# Designing a minibinder against a bacterial acyltransferase

Target sequence, from a bacterial acyltransferase: MDIGWDVQISWKAHLDKSINPKGIHIGDGTHIVNGAMILAHDACRRLKTNTYIGKDCLIGARSIILPGVTIGDSSIVAAGAVVSKDVPPNSLVAGNPARIVKTGIILKKAKIIKAGERVS

Starting binder sequence: QEYNALEVMEASDGKFYMLAQPDTDDEDDERYVIFEFLDDGSGVRELSYDEARAVMQDVAENTTTEGSREAAQAFLNQ

Co-folded model of the target and the binder:
């Protein structure tokens, strides 16, 4: 697996370690939450692919990133989302199948939120 | 103040909310906070405790997404 710096991966996350670990790519500062599944093979077609998750992303609890998907930098996959298509940078996606809900999101290392200080 | 983003959920009002914790060296600060994603895309605002509790109760009761339910319950149980 190709894992960047300051990546947080829950021990309950599933990363396709046994079938195609070389197909998993995760950028710096990304957080993979409990129960998230990052797939890099299509079991029905027995195909191995490359799945890319960018820098400073949040991959929500129990979400599923399907094989061959690219998640752009600073993007958020909401809890339970099923991502079947590429996600542009700076985007929030949600639902099954996932759709783009917001754009212009700015995250840094998933631990630091700089999108607006406290807004009163 | 910086926050660690922990989860993002859709509520029944169609809006999106973030569960977060302050990113601080103070180990005494373990409180969850809820941010609302603003409809105009300008960013987020922190909800008051009463607002956050109401939204999280709605998520816990109405969501079809287990990840969202778990995050909402974490807030409610603090």
């Amino acid at each position: 697996m190709d894992i960047g710096w300051d990546v947080q991966i829950s021990w309950k996350a599933h990363l396709d370690k046994s079938i195609n670990p070389k197909g998993i790519h995760i950028g710096d500062g990304t957080h993979i939450v409990n129960g998230a599944m990052i797939l890099a093979h299509d079991a029905c077609r027995r195909l191995k692919t490359n799945t890319y998750i960018g820098k400073d992303c949040l991959i929500g609890a129990r979400s599923i990133i399907l094989p061959g998907v690219t998640i752009g930098d600073s993007s958020i996959v909401a809890a339970g989302a099923v991502v079947s298509k590429d996600v542009p940078p700076n985007s929030l996606v949600a639902g099954n199948p996932a759709r783009i809900v917001k754009t212009g999101i700015i995250l840094k290392k998933a631990k630091i939120i700089k999108a607006g200080e406290r807004v009163s | 103040q910086e926050y660690n983003a922990l989860e993002v959920m859709e509520a029944s009002d169609g809006k999106f909310y973030m569960l977060a914790q302050p990113d601080t060296d103070d180990e005494d600060d373990e409180r969850y906070v809820i941010f609302e994603f603003l409809d105009d895309g300008s960013g987020v605002r922190e909800l008051s405790y009463d607002e956050a509790r109401a939204v999280m109760q709605d998520v816990a009761e109405n969501t079809t997404t287990e990840g969202s339910r778990e995050a909402a319950q974490a807030f409610l149980n603090q």

Every effect reported here rests on scoring a predicted interface, so structures and outcomes alike were computed, not measured.

## Round 1

F37L/E46D/E66N underperformed the starting design in silico. Binder F37 had rested against target I76 and K102, and binder E66 against target R62. Losing an aromatic ring and a complementary charge may have mattered, but the variant could not be placed reliably.

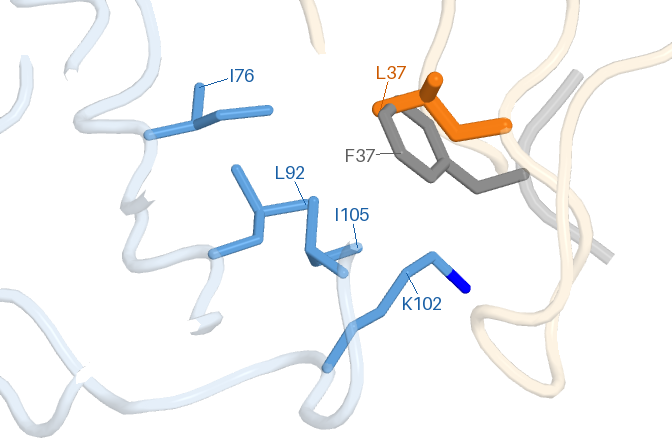
F37L is shown with the old side chain gray, the new one orange, and target I76, L92, K102 and I105 blue. Dashes in these pictures mark polar contacts in a single prediction; the description keeps to bonds found in a majority of the models.

## Round 2

With E2Y/E7Y/V8E, predicted affinity was far lower. Binder E7 had hydrogen-bonded to the backbone of target A61 and A79, while binder V8 sat against target I76, A78 and L92. A charge probably suited that nonpolar patch poorly, though no trustworthy pose emerged.

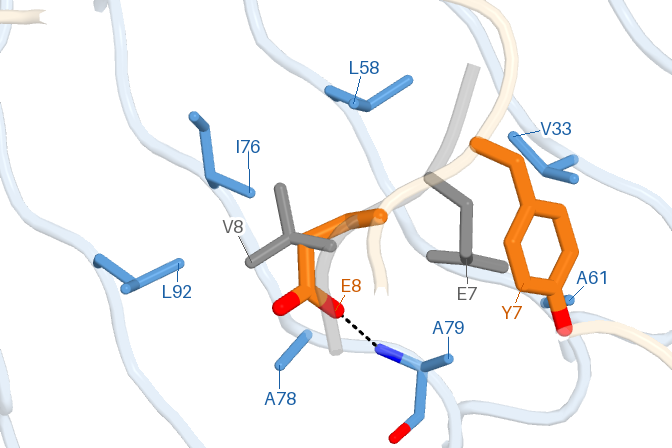
V8E and E7Y appear with target A61, I76, A78, A79 and L92.

## Round 3

E7D/A74L was superior by the score and became the running best. In the binder's first strand, the shorter D7 still touched target G60 and bonded to the target A61 backbone, but let go of target A79. Binder position 74 had no stable contact before or after. The contacts did not explain the gain.

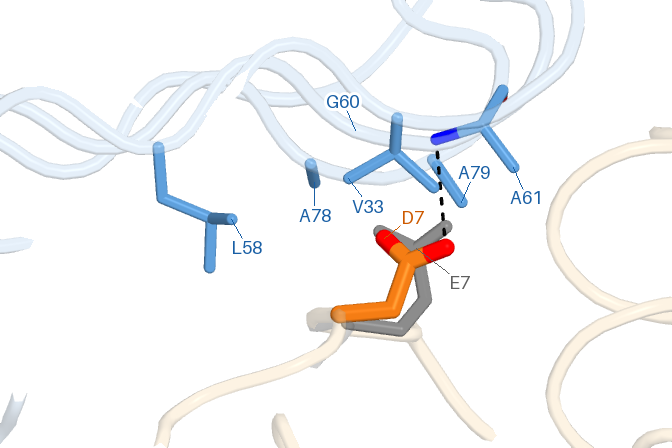
E7D is drawn near target G60, A61 and A79.

## Round 4

D7E/G43D/G67A was predicted to be harmful. The restored glutamate regained packing against target A61 and A79. In the binder's second helix, A67 met target A61 and R62, while binder E70 stopped packing against that arginine. Either the reversion or crowding by the new methyl could have been responsible.

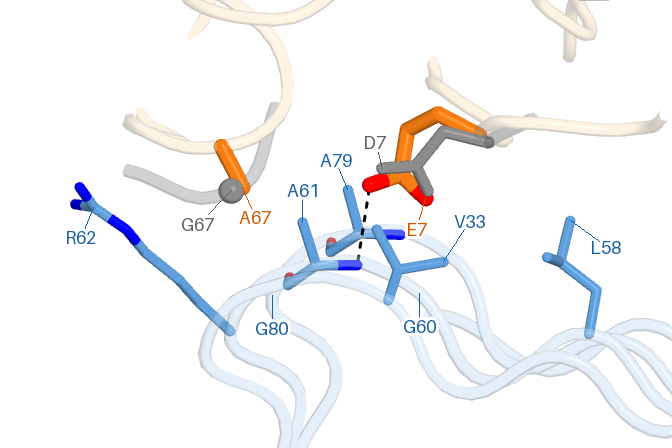
D7E and G67A appear with target G60, A61, R62 and A79.

## Round 5

L38G/T65N outperformed the running best in silico, and both loop edits were kept. Binder L38 had only grazed target K102, whereas the glycine backbone hydrogen-bonded to it. Binder N65 stayed against target G80 and added a hydrogen bond to the target A79 backbone. Glycine's flexibility or asparagine's amide may have helped.

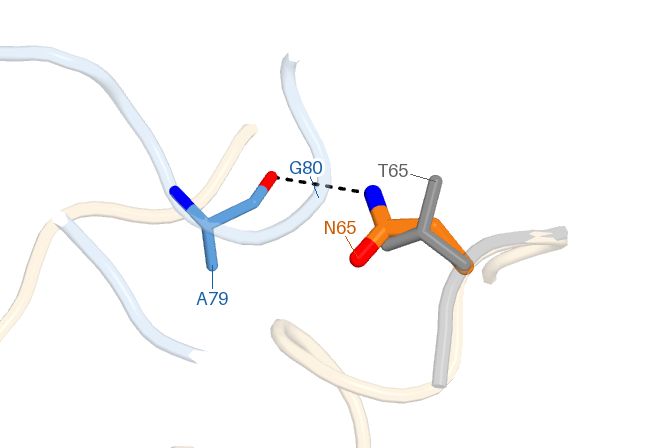
T65N is shown beside target A79 and G80.

## Round 6

Predicted affinity was lower for D23E/D39A/E70P. Binder E23 preserved a salt bridge to target K111, and the binder A39 backbone bonded to target K102. Both packing and a salt bridge to target R62 vanished at binder position 70, where proline may also have distorted the helix.

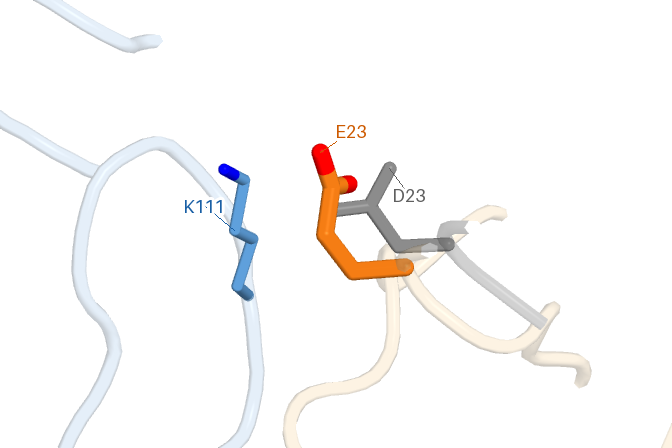
D23E is drawn with target K111.

## Round 7

G43K/E70Q was predicted to be neutral and was not kept. Binder K43 found no lasting partner, and the uncharged Q70 only brushed target R62. The lost salt bridge therefore seemed dispensable, although new contacts elsewhere may have compensated.

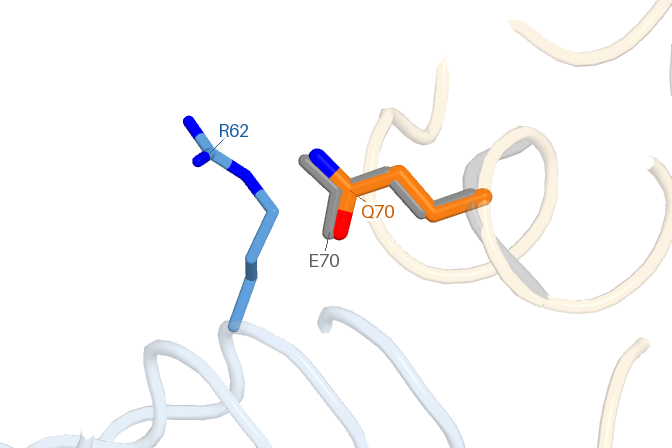
E70Q appears beside target R62.

## Round 8

E30R/R31F/S68A was predicted to be beneficial and became the running best. Binder loop positions 30 and 31 made no stable target contact, and position 68 skimmed target A79 as either residue. Alanine may have steadied the helix, but the contacts offered no explanation.

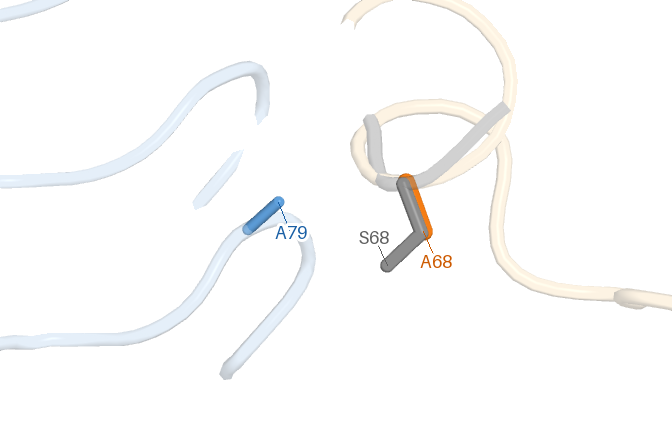
S68A is shown near target A79.

## Round 9

F37A/D39E was far inferior by the score. Alanine gave up the ring's contacts with target K102, I112 and A115. Binder D39 had held target R118 through a backbone hydrogen bond and a salt bridge, and glutamate kept neither despite its matching charge. The binder shifted, and its A5 lost backbone pairing with target A110.

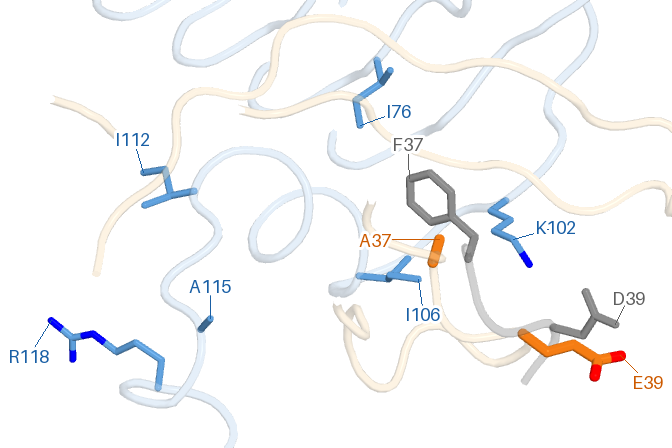
F37A and D39E appear with target K102, I112, A115 and R118.

## Round 10

E10Q/G43E was predicted to be harmless but was not carried forward. Binder E10 and G43 had merely grazed target R99 and A115, respectively, and their replacements made no lasting contact. These peripheral positions seemed tolerant, even though the pose moved.

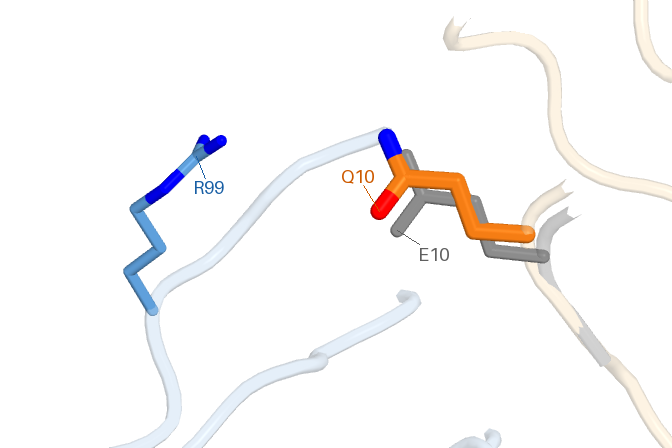
E10Q is drawn near target R99.

## Round 11

A5P/F37L/N65D underperformed heavily in silico. Proline, which lacks an amide hydrogen, touched target A110 but lost the backbone bond to it. Leucine retained only target K102 among the ring's partners, and aspartate lost the hydrogen bond to target A79. Any of these losses could have contributed.

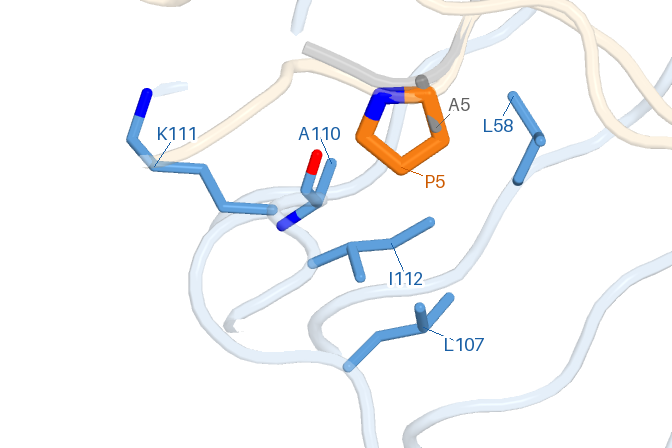
A5P is shown with target A110, K111 and I112.

## Round 12

E2Y/G67L was predicted to be strongly deleterious. Binder E2 had lain against target K111, and binder G67 close to target A61, R62, A79 and G80. Leucine was plausibly too bulky there, but without a reliable pose this remained a guess.

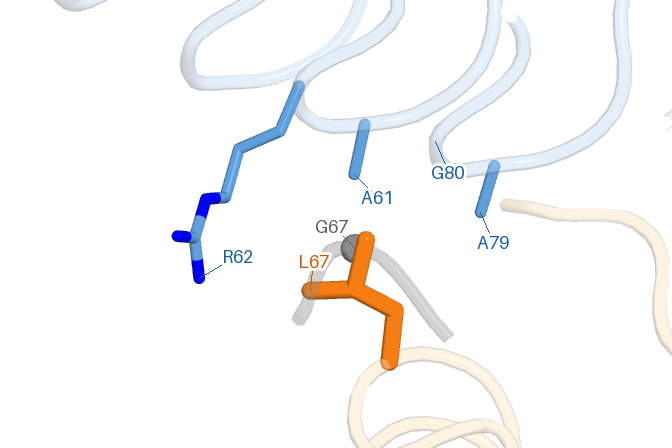
G67L appears with target A61, R62, A79 and G80.

## Round 13

E10Q/F37W/A68I was inferior to the running best by the score. Tryptophan kept the old ring's partners and also reached target I76, L92 and I105. Binder I68 pressed against target A79, while binder N65 lost its hydrogen bond there and binder V44 left target I112. The larger side chains may have displaced useful neighbors.

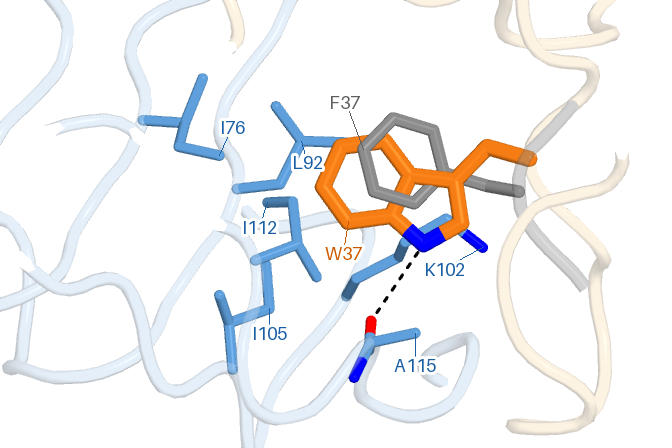
F37W is drawn with target I76, L92, K102, I105, I112 and A115.

## Round 14

For E36L/V44A, predicted affinity was lower. Binder position 36 had no stable target contact in either form. Binder V44 had packed against target I112, which alanine scarcely reached, so lost hydrophobic contact was a plausible cause.

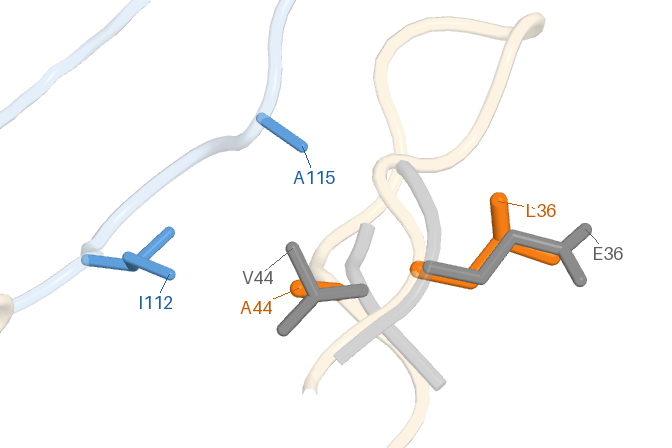
V44A and E36L are shown with target I112 and A115.

## Round 15

A5P/E70A was predicted to be deleterious. Proline again removed the backbone bond to target A110, although binder Y3 gained one to target K111. Alanine lost contact with target R62. Since E70Q had been tolerated, proline was the likelier cause, though neither edit was tested alone.

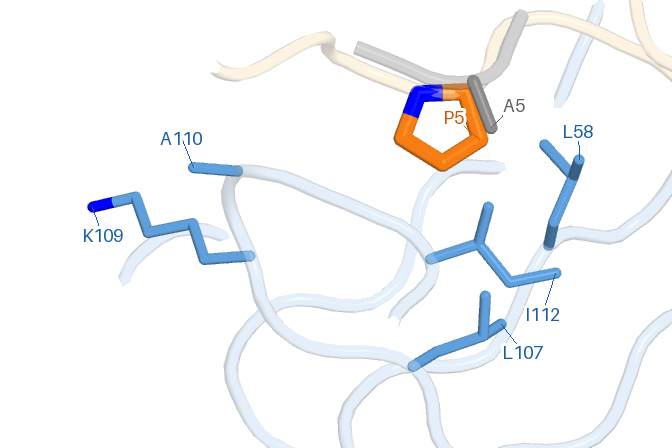
A5P appears with target L58, L107, K109, A110 and I112.

## Round 16

D39Q/G67M/A68V gave a far lower predicted affinity. Glutamine lost both links to target R118, methionine reached target N34, G35 and R62, and valine only skimmed target A79. The binder moved and its D7 stopped packing against target G60, perhaps to make room for methionine.

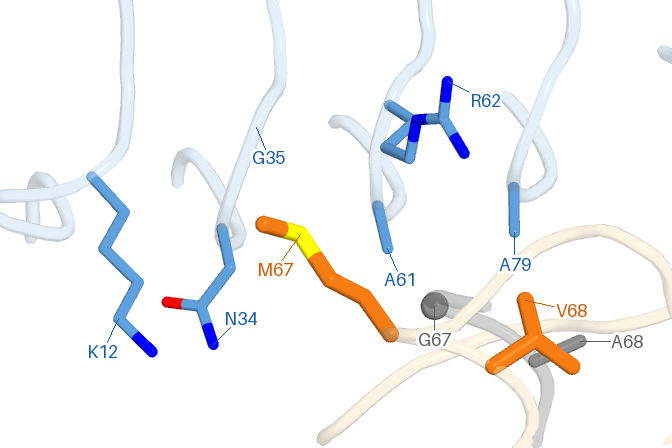
G67M and A68V are shown with target N34, G35, R62 and A79, with the old binder laid onto the new pose.

## Round 17

V8E/F37Y/E70D was predicted to be very harmful. Binder E8 kept valine's contacts, which probably meant burying a charge against target I76, A78 and L92. Tyrosine lost contact with target I112, while aspartate kept the salt bridge to target R62 but not the packing.

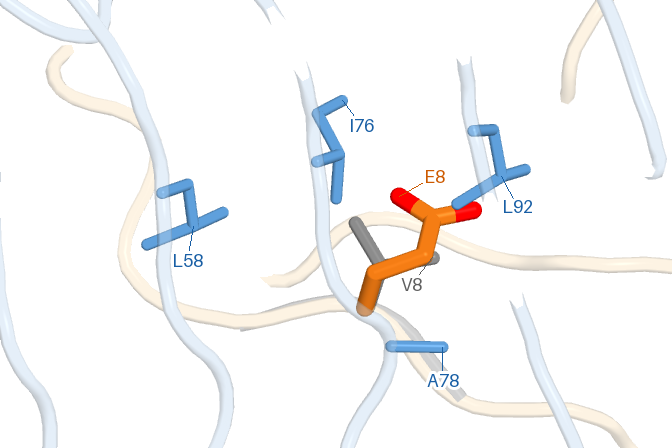
V8E is drawn with target L58, I76, A78 and L92.

## What the predictions favored

The overall best came from round 8 and was far superior to the start by the score. It carried E7D/E30R/R31F/L38G/T65N/S68A/A74L.

Final binder sequence: QEYNALDVMEASDGKFYMLAQPDTDDEDDRFYVIFEFGDDGSGVRELSYDEARAVMQDVAENTTNEGAREAAQLFLNQ

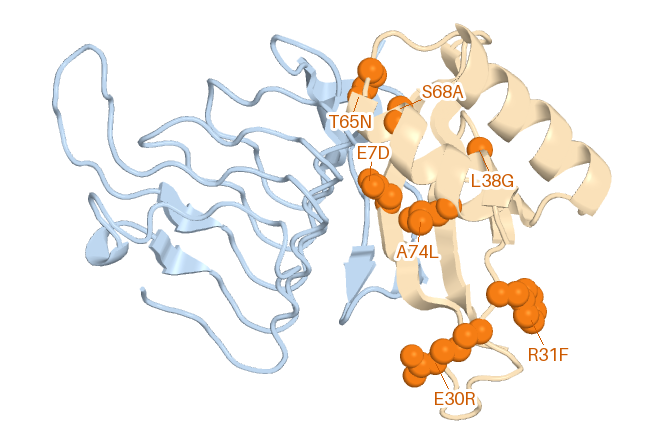
The final complex shows the target in pale blue and the binder in pale orange, with side chains that differ from the start as orange spheres.

The predictions favored hydrophobic side chains on the target's nonpolar patches: binder V8 against target I76, A78 and L92, and binder F37 and V44 around target I112. Binder F16, never edited, covered target L92, A94 and V101.

Around these, they favored backbone bonds from binder A5 to target A110 and from binder G38 to target K102. Short polar side chains completed the interface, with binder D7, N65 and D39 meeting target A61, A79 and R118, respectively. Binder positions 67 and 68 fared best as small residues, glycine and alanine, while the charge at position 70 seemed optional.

The predictions disfavored binders with a negative charge at position 8, proline at 5, bulk at 67 or 68, or any tested replacement of F37 or D39. Because edits always came in groups, each of these preferences remained an inference.